Client: A lone aspartate is the only charged residue at this site on a BclB domain-containing protein from Bacillota. What suits a minibinder here?

Target: MATIAGGLVGTAGLVGFGSSASNVTVAGGLIDLTGTVLGPLLDFAFSVPRAGTITSIAATFSTTVGLTLPGTVVTITAQLYFAPATSNTFAPIPGAAVTLVPPLTGVVALGTISSGIISGLSIPVLPGDRLMMVFTATAAGTGTLLTTVVGYASAGVNIV

Starting binder: SEIRFVKPDKYLLESMKERFDIEDYGVLVYKDTDANGNPLNAYIFLAKKDGKWYEYGERYVPA

Predicted starting complex, target first:
Amino acid sequence: MATIAGGLVGTAGLVGFGSSASNVTVAGGLIDLTGTVLGPLLDFAFSVPRAGTITSIAATFSTTVGLTLPGTVVTITAQLYFAPATSNTFAPIPGAAVTLVPPLTGVVALGTISSGIISGLSIPVLPGDRLMMVFTATAAGTGTLLTTVVGYASAGVNIV
Amino acid sequence: SEIRFVKPDKYLLESMKERFDIEDYGVLVYKDTDANGNPLNAYIFLAKKDGKWYEYGERYVPA
Repeated sequence: MATIAGGLVGTAGLVGFGSSASNVTVAGGLIDLTGTVLGPLLDFAFSVPRAGTITSIAATFSTTVGLTLPGTVVTITAQLYFAPATSNTFAPIPGAAVTLVPPLTGVVALGTISSGIISGLSIPVLPGDRLMMVFTATAAGTGTLLTTVVGYASAGVNIV
Repeated sequence: SEIRFVKPDKYLLESMKERFDIEDYGVLVYKDTDANGNPLNAYIFLAKKDGKWYEYGERYVPA
């Protein structure tokens, strides 16, 4: 699990804001911004202002709290979600996910950075589409597998 | 636990089919546990292309 605060991303041609969903789901694991869900929810979506093609995505996560993960490996994945202009329901885009490296294991100092970029995408978008980068963390290994990773996330999407 | 196959509303579904060059879409939903036995809700994202369903993502949420 990760607590995410969205930030500005300075990439040429497009700025995307990352967010962490705090158990906000509707049936089928989709993310619906119109519902009222108990607890804090900080969701920032990027509105697409003109037609174009997504060619790459980038994501970064940096820790704000140190932790120790003996025998445990935490992998952070960023998945781009999409909603058409007429919907507040976001679904994950096939192929638009990136695994951040390095994974977190052992002694994880404050300020440890994991990042990733995937390119060669060809995903069409239209004006009024909304995009949201969703970060998730999974744990594997012989150690404690229910753990909390706290940090900041940022993301960028290249639309040409 | 019972496994359910859930579809988005028709507008979202048709948009996904047009934008992502897929023939169909759905989500498998079921209850699972992590390696330590803690309960999870599991969502497996499936897309259909060339007549075949494939998994392209998953999401686990503490139950």

Consultant: Every structure and binding effect we discuss is computed, not measured. That aspartate, the target's Asp129, lies beside a nonpolar patch including Phe82, Ile93 and Pro94. Swaps are always in the binder, and contact partners are the target's unless I say otherwise.

Client: What about tyrosine 25 to phenylalanine? In the second strand, the tyrosine grazes Leu30, Ala91 and Pro92.

Consultant: This ranks far higher and becomes the best design so far. The binder shifts, and its Phe25 rests against Leu30. Shedding the hydroxyl probably suits these nonpolar neighbours.

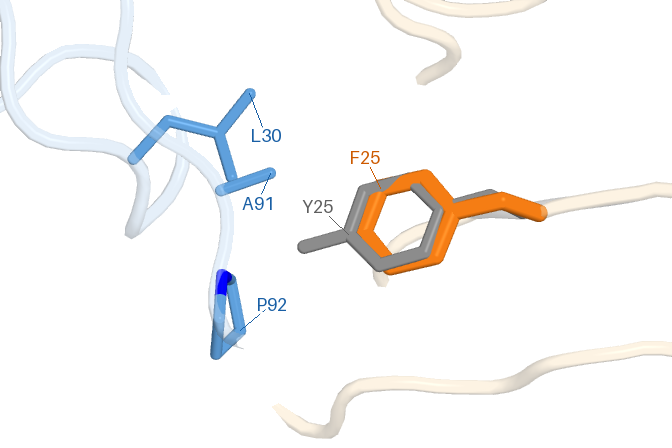
Tyrosine 25 (gray) to phenylalanine (orange), with the target's Leu30, Ala91 and Pro92 in blue. In every panel, a dashed line is a polar contact in that particular model; the text goes by what most predictions agree on, which may be fewer bonds.

Client: Building on that, arginine 19 to tyrosine? This helix residue lies against Phe82 and Leu126 and forms a salt bridge with Asp129.

Consultant: It is predicted to be very damaging, so arginine stays. No reliable pose emerges, perhaps because a neutral ring cannot replace the charge pairing.

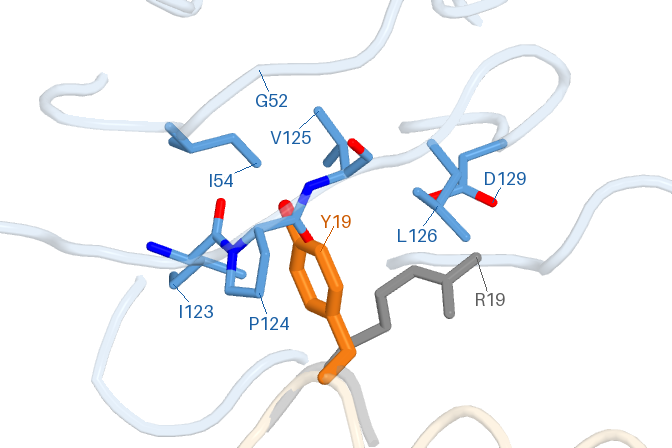
Arginine 19 to tyrosine, overlaid on the earlier pose near the target's Leu126 and Asp129.

Client: Threonine 33 to serine, at a second-strand position with no lasting target contact?

Consultant: That is predicted to be tolerated, without gain, so threonine remains. Serine finds no steady partner either, which may explain the tie.

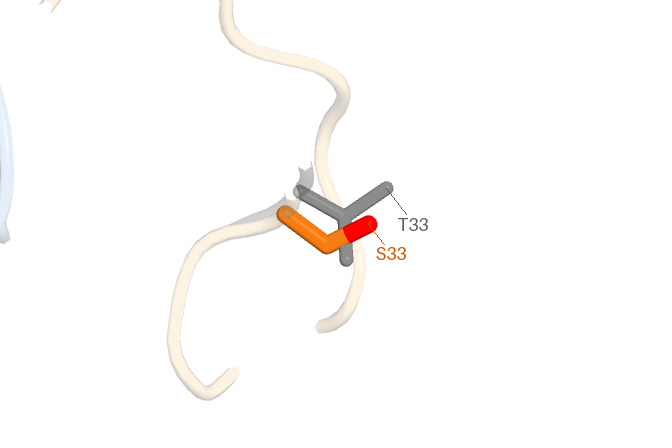
Threonine 33 to serine, with no target residue near enough to draw.

Client: Arginine 19 to tryptophan, where the arginine meets Phe82, Leu126 and Asp129?

Consultant: This is a much poorer predicted binder and is dropped. Its placement is uncertain; a larger nonpolar surface seems no substitute for the salt bridge.

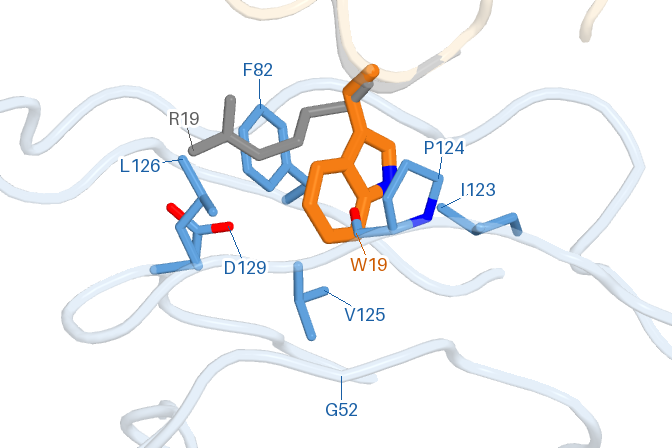
Arginine 19 to tryptophan, overlaid on the earlier pose near the target's Phe82, Leu126 and Asp129.

Client: Tyrosine 56 to arginine? From the fourth strand, the tyrosine covers Pro92, Ile93 and Pro94 and hydrogen-bonds to Pro92's backbone.

Consultant: The predicted effect is strongly negative, so tyrosine stays. There is no dependable pose, but this proline-rich loop plausibly prefers a flat ring to a flexible, charged chain.

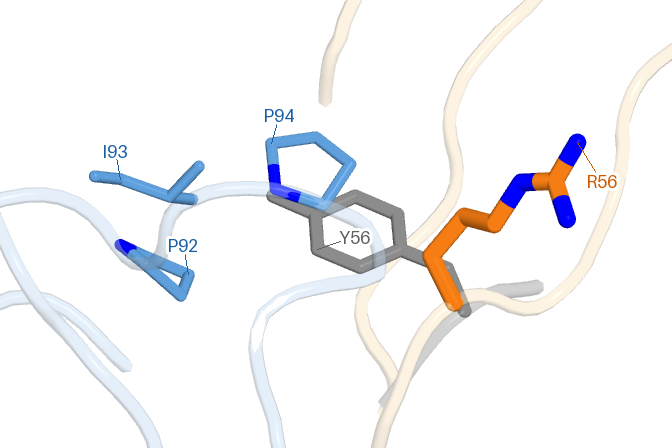
Tyrosine 56 to arginine, beside the target's Pro92, Ile93 and Pro94.

Client: Valine 61 to glutamate? Further along that strand, the valine now has no consistent partner.

Consultant: The swap is predicted to boost binding and is carried forward. Glutamate only brushes Val26, but the binder's Arg59 gains a hydrogen bond to Tyr81 and contact with Thr136, so the benefit may be indirect.

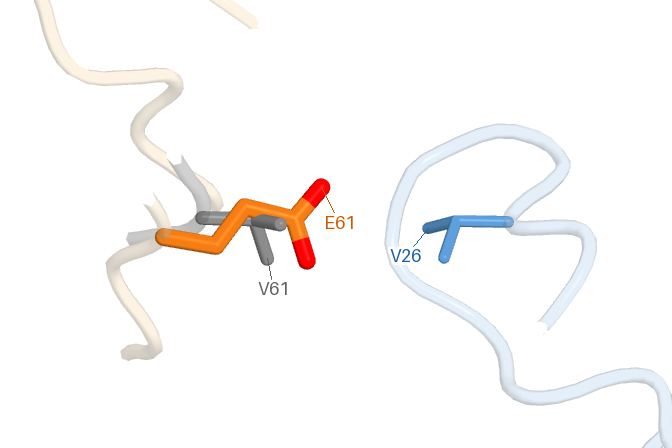
Valine 61 to glutamate, near the target's Val26.

Client: Arginine 19 to aspartate, again at the contact with Phe82, Leu126 and Asp129?

Consultant: It ranks far below the best design so far and is discarded. The new aspartate touches Pro124 but sits near Asp129, where like charges probably repel. The binder's Leu12 gains Phe82 and Ala91, while its Tyr56 loses Ile93.

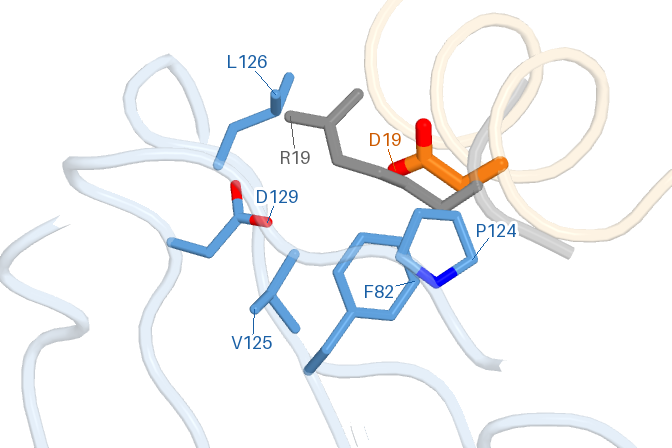
Arginine 19 to aspartate, with the target's Phe82, Pro124 and Asp129.

Client: Tyrosine 11 to histidine? This helix tyrosine leans on Pro84 and hydrogen-bonds to Thr86.

Consultant: Predicted binding is about the same, and tyrosine is retained. Histidine keeps the hydrogen bond without the Pro84 contact, suggesting that this packing matters little.

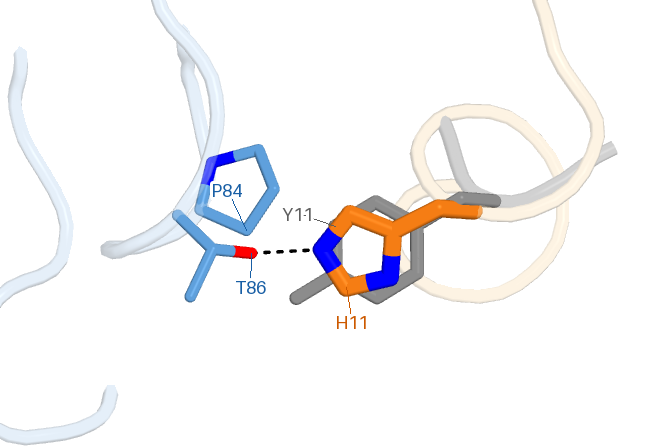
Tyrosine 11 to histidine, beside the target's Pro84 and Thr86.

Client: Arginine 59 to glutamine? In the fourth strand, the arginine contacts Gly29 and Thr136 and hydrogen-bonds to Tyr81 and Gly29's backbone.

Consultant: That is predicted to diminish binding sharply, so arginine stays. Glutamine keeps only the Tyr81 bond, and may be too short to span these partners.

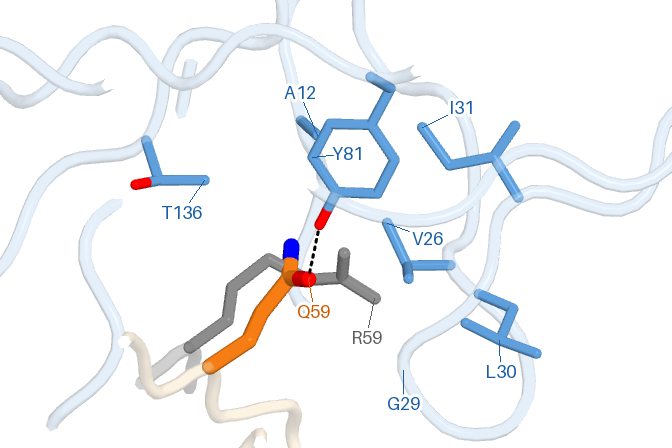
Arginine 59 to glutamine, with the target's Gly29, Tyr81 and Thr136.

Client: Phenylalanine 20 to asparagine? Its ring extends from the helix to nestle among Phe82, Ile93, Pro94 and Ile123.

Consultant: The design ranks lower and is set aside. Asparagine reaches only Pro94; a small polar group presumably fills this hydrophobic patch poorly.

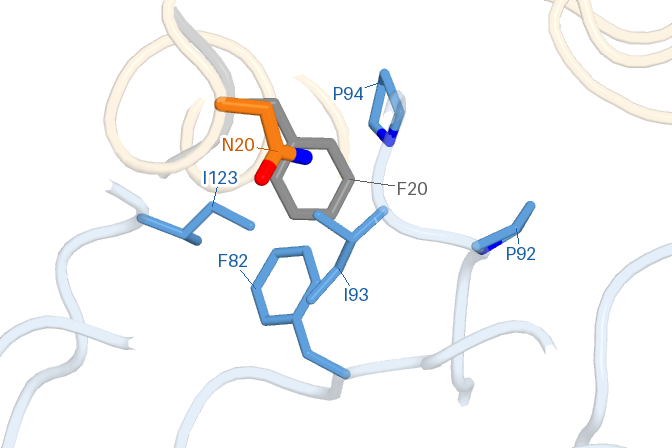
Phenylalanine 20 to asparagine, among the target's Phe82, Ile93, Pro94 and Ile123.

Client: Phenylalanine 25 to tyrosine, returning the hydroxyl to the ring against Leu30?

Consultant: The reversal is predicted to be highly damaging, so phenylalanine remains. Tyrosine lies against Pro92 instead, while the binder's Pro8 meets Leu30. Again the hydroxyl seems to disfavor seating the ring on that leucine.

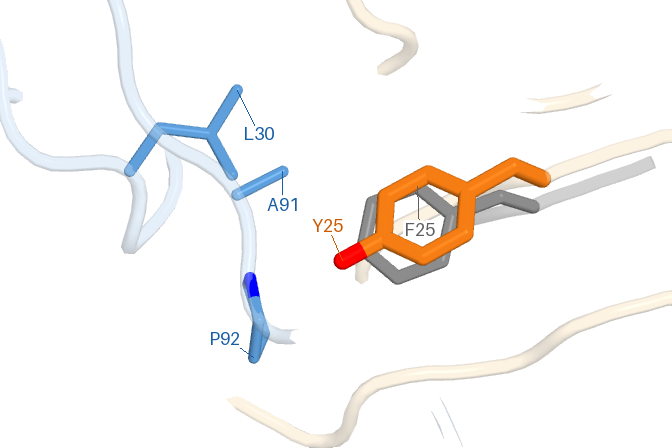
Phenylalanine 25 to tyrosine, near the target's Leu30, Ala91 and Pro92.

Client: Valine 29 to threonine, where the second strand rests on the target's Gly28?

Consultant: The ranking hardly moves, and valine stays. Threonine makes the same contact, probably because it has a similar branched shape.

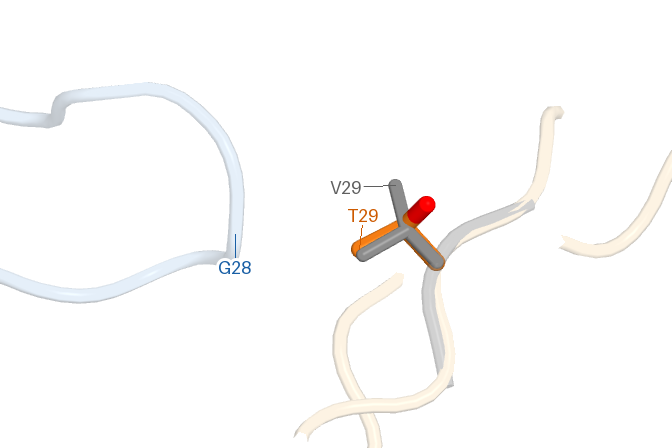
Valine 29 to threonine, beside the target's Gly28.

Client: Alanine 35 to tyrosine? This loop alanine just skims Thr144.

Consultant: The predicted effect is neutral, so it isn't adopted. Tyrosine merely grazes Thr142, apparently finding little use for its bulk.

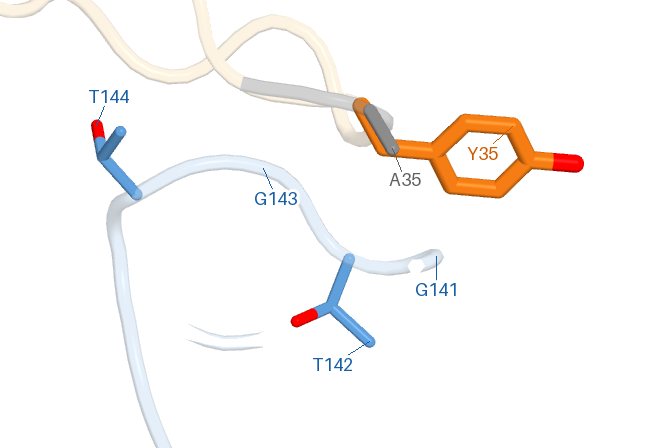
Alanine 35 to tyrosine, near the target's Thr142, Gly143 and Thr144.

Client: Arginine 59 to leucine, where the arginine links Gly29, Tyr81 and Thr136?

Consultant: Leucine gives a poorer predicted binder and is rejected. It settles against Val26, and the missing hydrogen bonds are a likely cost. The contacts don't explain why glutamine fares worse still.

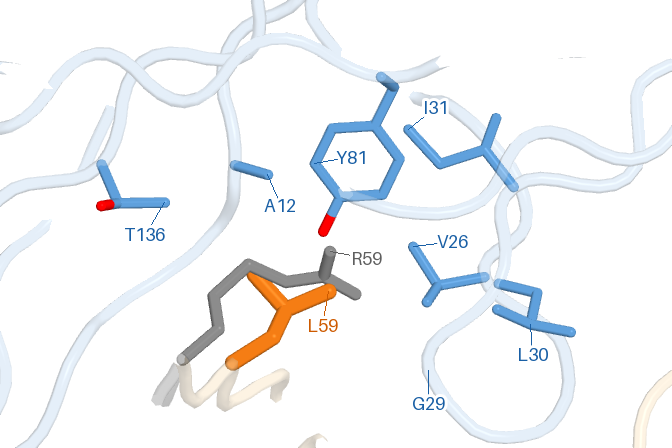
Arginine 59 to leucine, with the target's Val26, Gly29, Tyr81 and Thr136.

Client: And arginine 59 to proline, starting from those same arginine contacts?

Consultant: It ranks far lower, leaving arginine in place. No trustworthy pose results. Proline cannot donate hydrogen bonds and may also distort the strand.

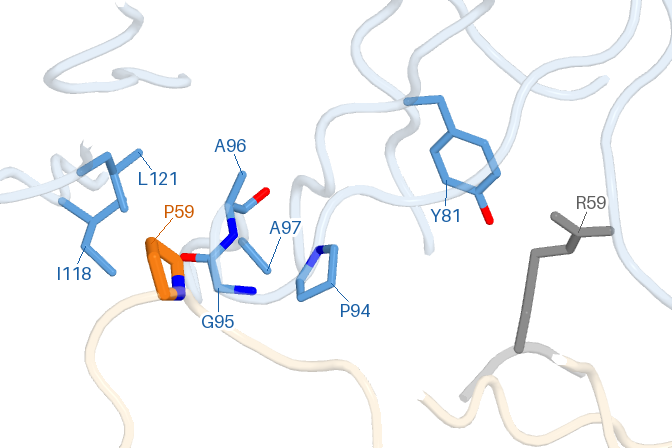
Arginine 59 to proline, overlaid on the earlier pose with the target's Tyr81, Pro94 and Gly95.

Client: Leucine 40 to tyrosine? In the third strand, the leucine makes no stable target contact.

Consultant: This is predicted to be advantageous and joins the best design so far. Tyrosine lies against Leu145, while the binder's Asp34 gains contacts with Gly143 and Thr144 and a hydrogen bond to Leu145's backbone. The longer ring may help secure this target loop.

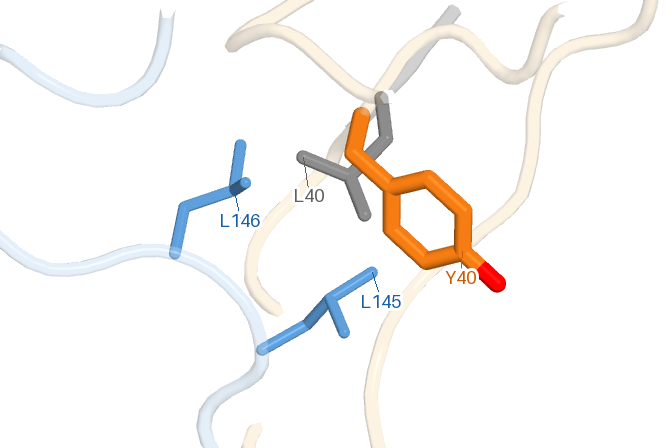
Leucine 40 to tyrosine, beside the target's Leu145 and Leu146.

Client: Asparagine 38 to tryptophan? On the same strand, the asparagine lightly touches Thr144.

Consultant: It is predicted to be tolerated, no more, so asparagine stays. Tryptophan's contact is equally slight, suggesting that it buries little extra surface.

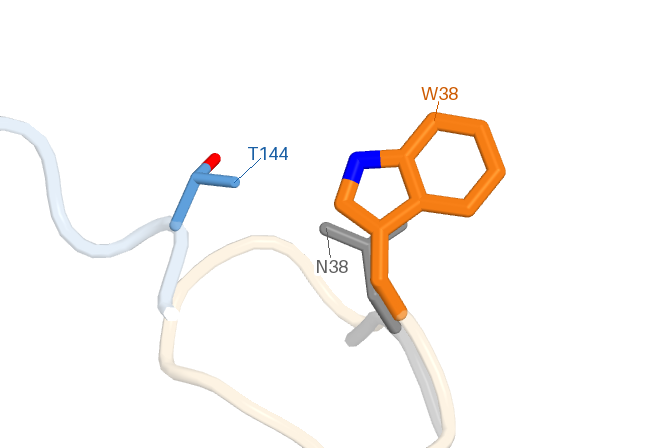
Asparagine 38 to tryptophan, near the target's Thr144.

Client: Glutamate 61 to arginine? The glutamate now hydrogen-bonds to the target's Thr25.

Consultant: The predicted effect is negative, and glutamate is kept. Arginine only skims Asn23 and Leu146, and the binder's Arg59 loses its Tyr81 bond and its packing against Gly29 and Thr136. A nearby positive charge may unsettle it.

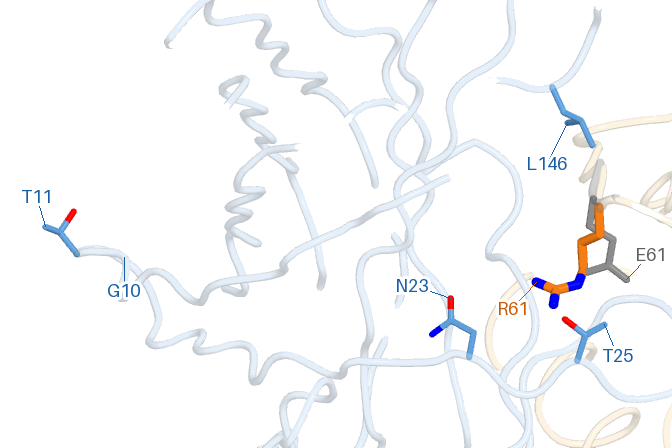
Glutamate 61 to arginine, with the target's Asn23, Thr25 and Leu146.

Client: Which design is best overall?

Consultant: The one combining tyrosine 25 to phenylalanine, valine 61 to glutamate and leucine 40 to tyrosine. It ranks far above the start, with a confidently predicted interface.

Final binder: SEIRFVKPDKYLLESMKERFDIEDFGVLVYKDTDANGNPYNAYIFLAKKDGKWYEYGERYEPA

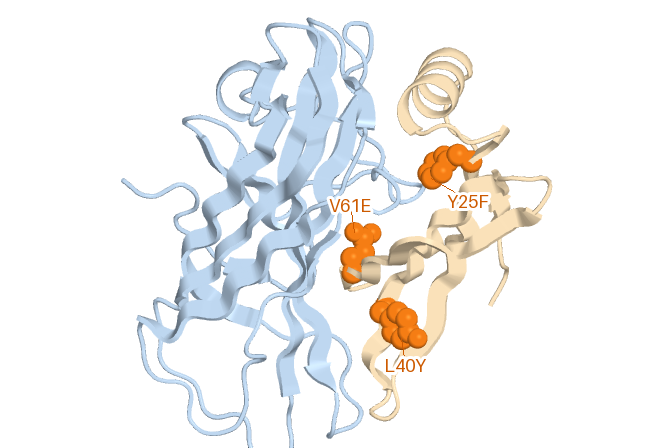
The final complex, with the target pale blue, the binder pale orange and the changed side chains as orange spheres.

Client: So what does this target want?

Consultant: The predictions favor aromatic rings on its nonpolar surfaces: the binder's Phe20 in the patch around Phe82, its Tyr56 along Pro92 to Pro94, its Phe25 on Leu30 and its Tyr40 on Leu145. They also favor arginine at binder position 19, pairing with Asp129, and at 59, bonding to Gly29 and Tyr81, apparently supported by glutamate at 61.

The swaps at binder positions 11, 29, 33, 35 and 38 make little predicted difference. What the predictions advise against is a hydroxyl on the ring at 25, a small polar residue at 20, arginine at 56 or 61, and giving up the arginine at either 19 or 59.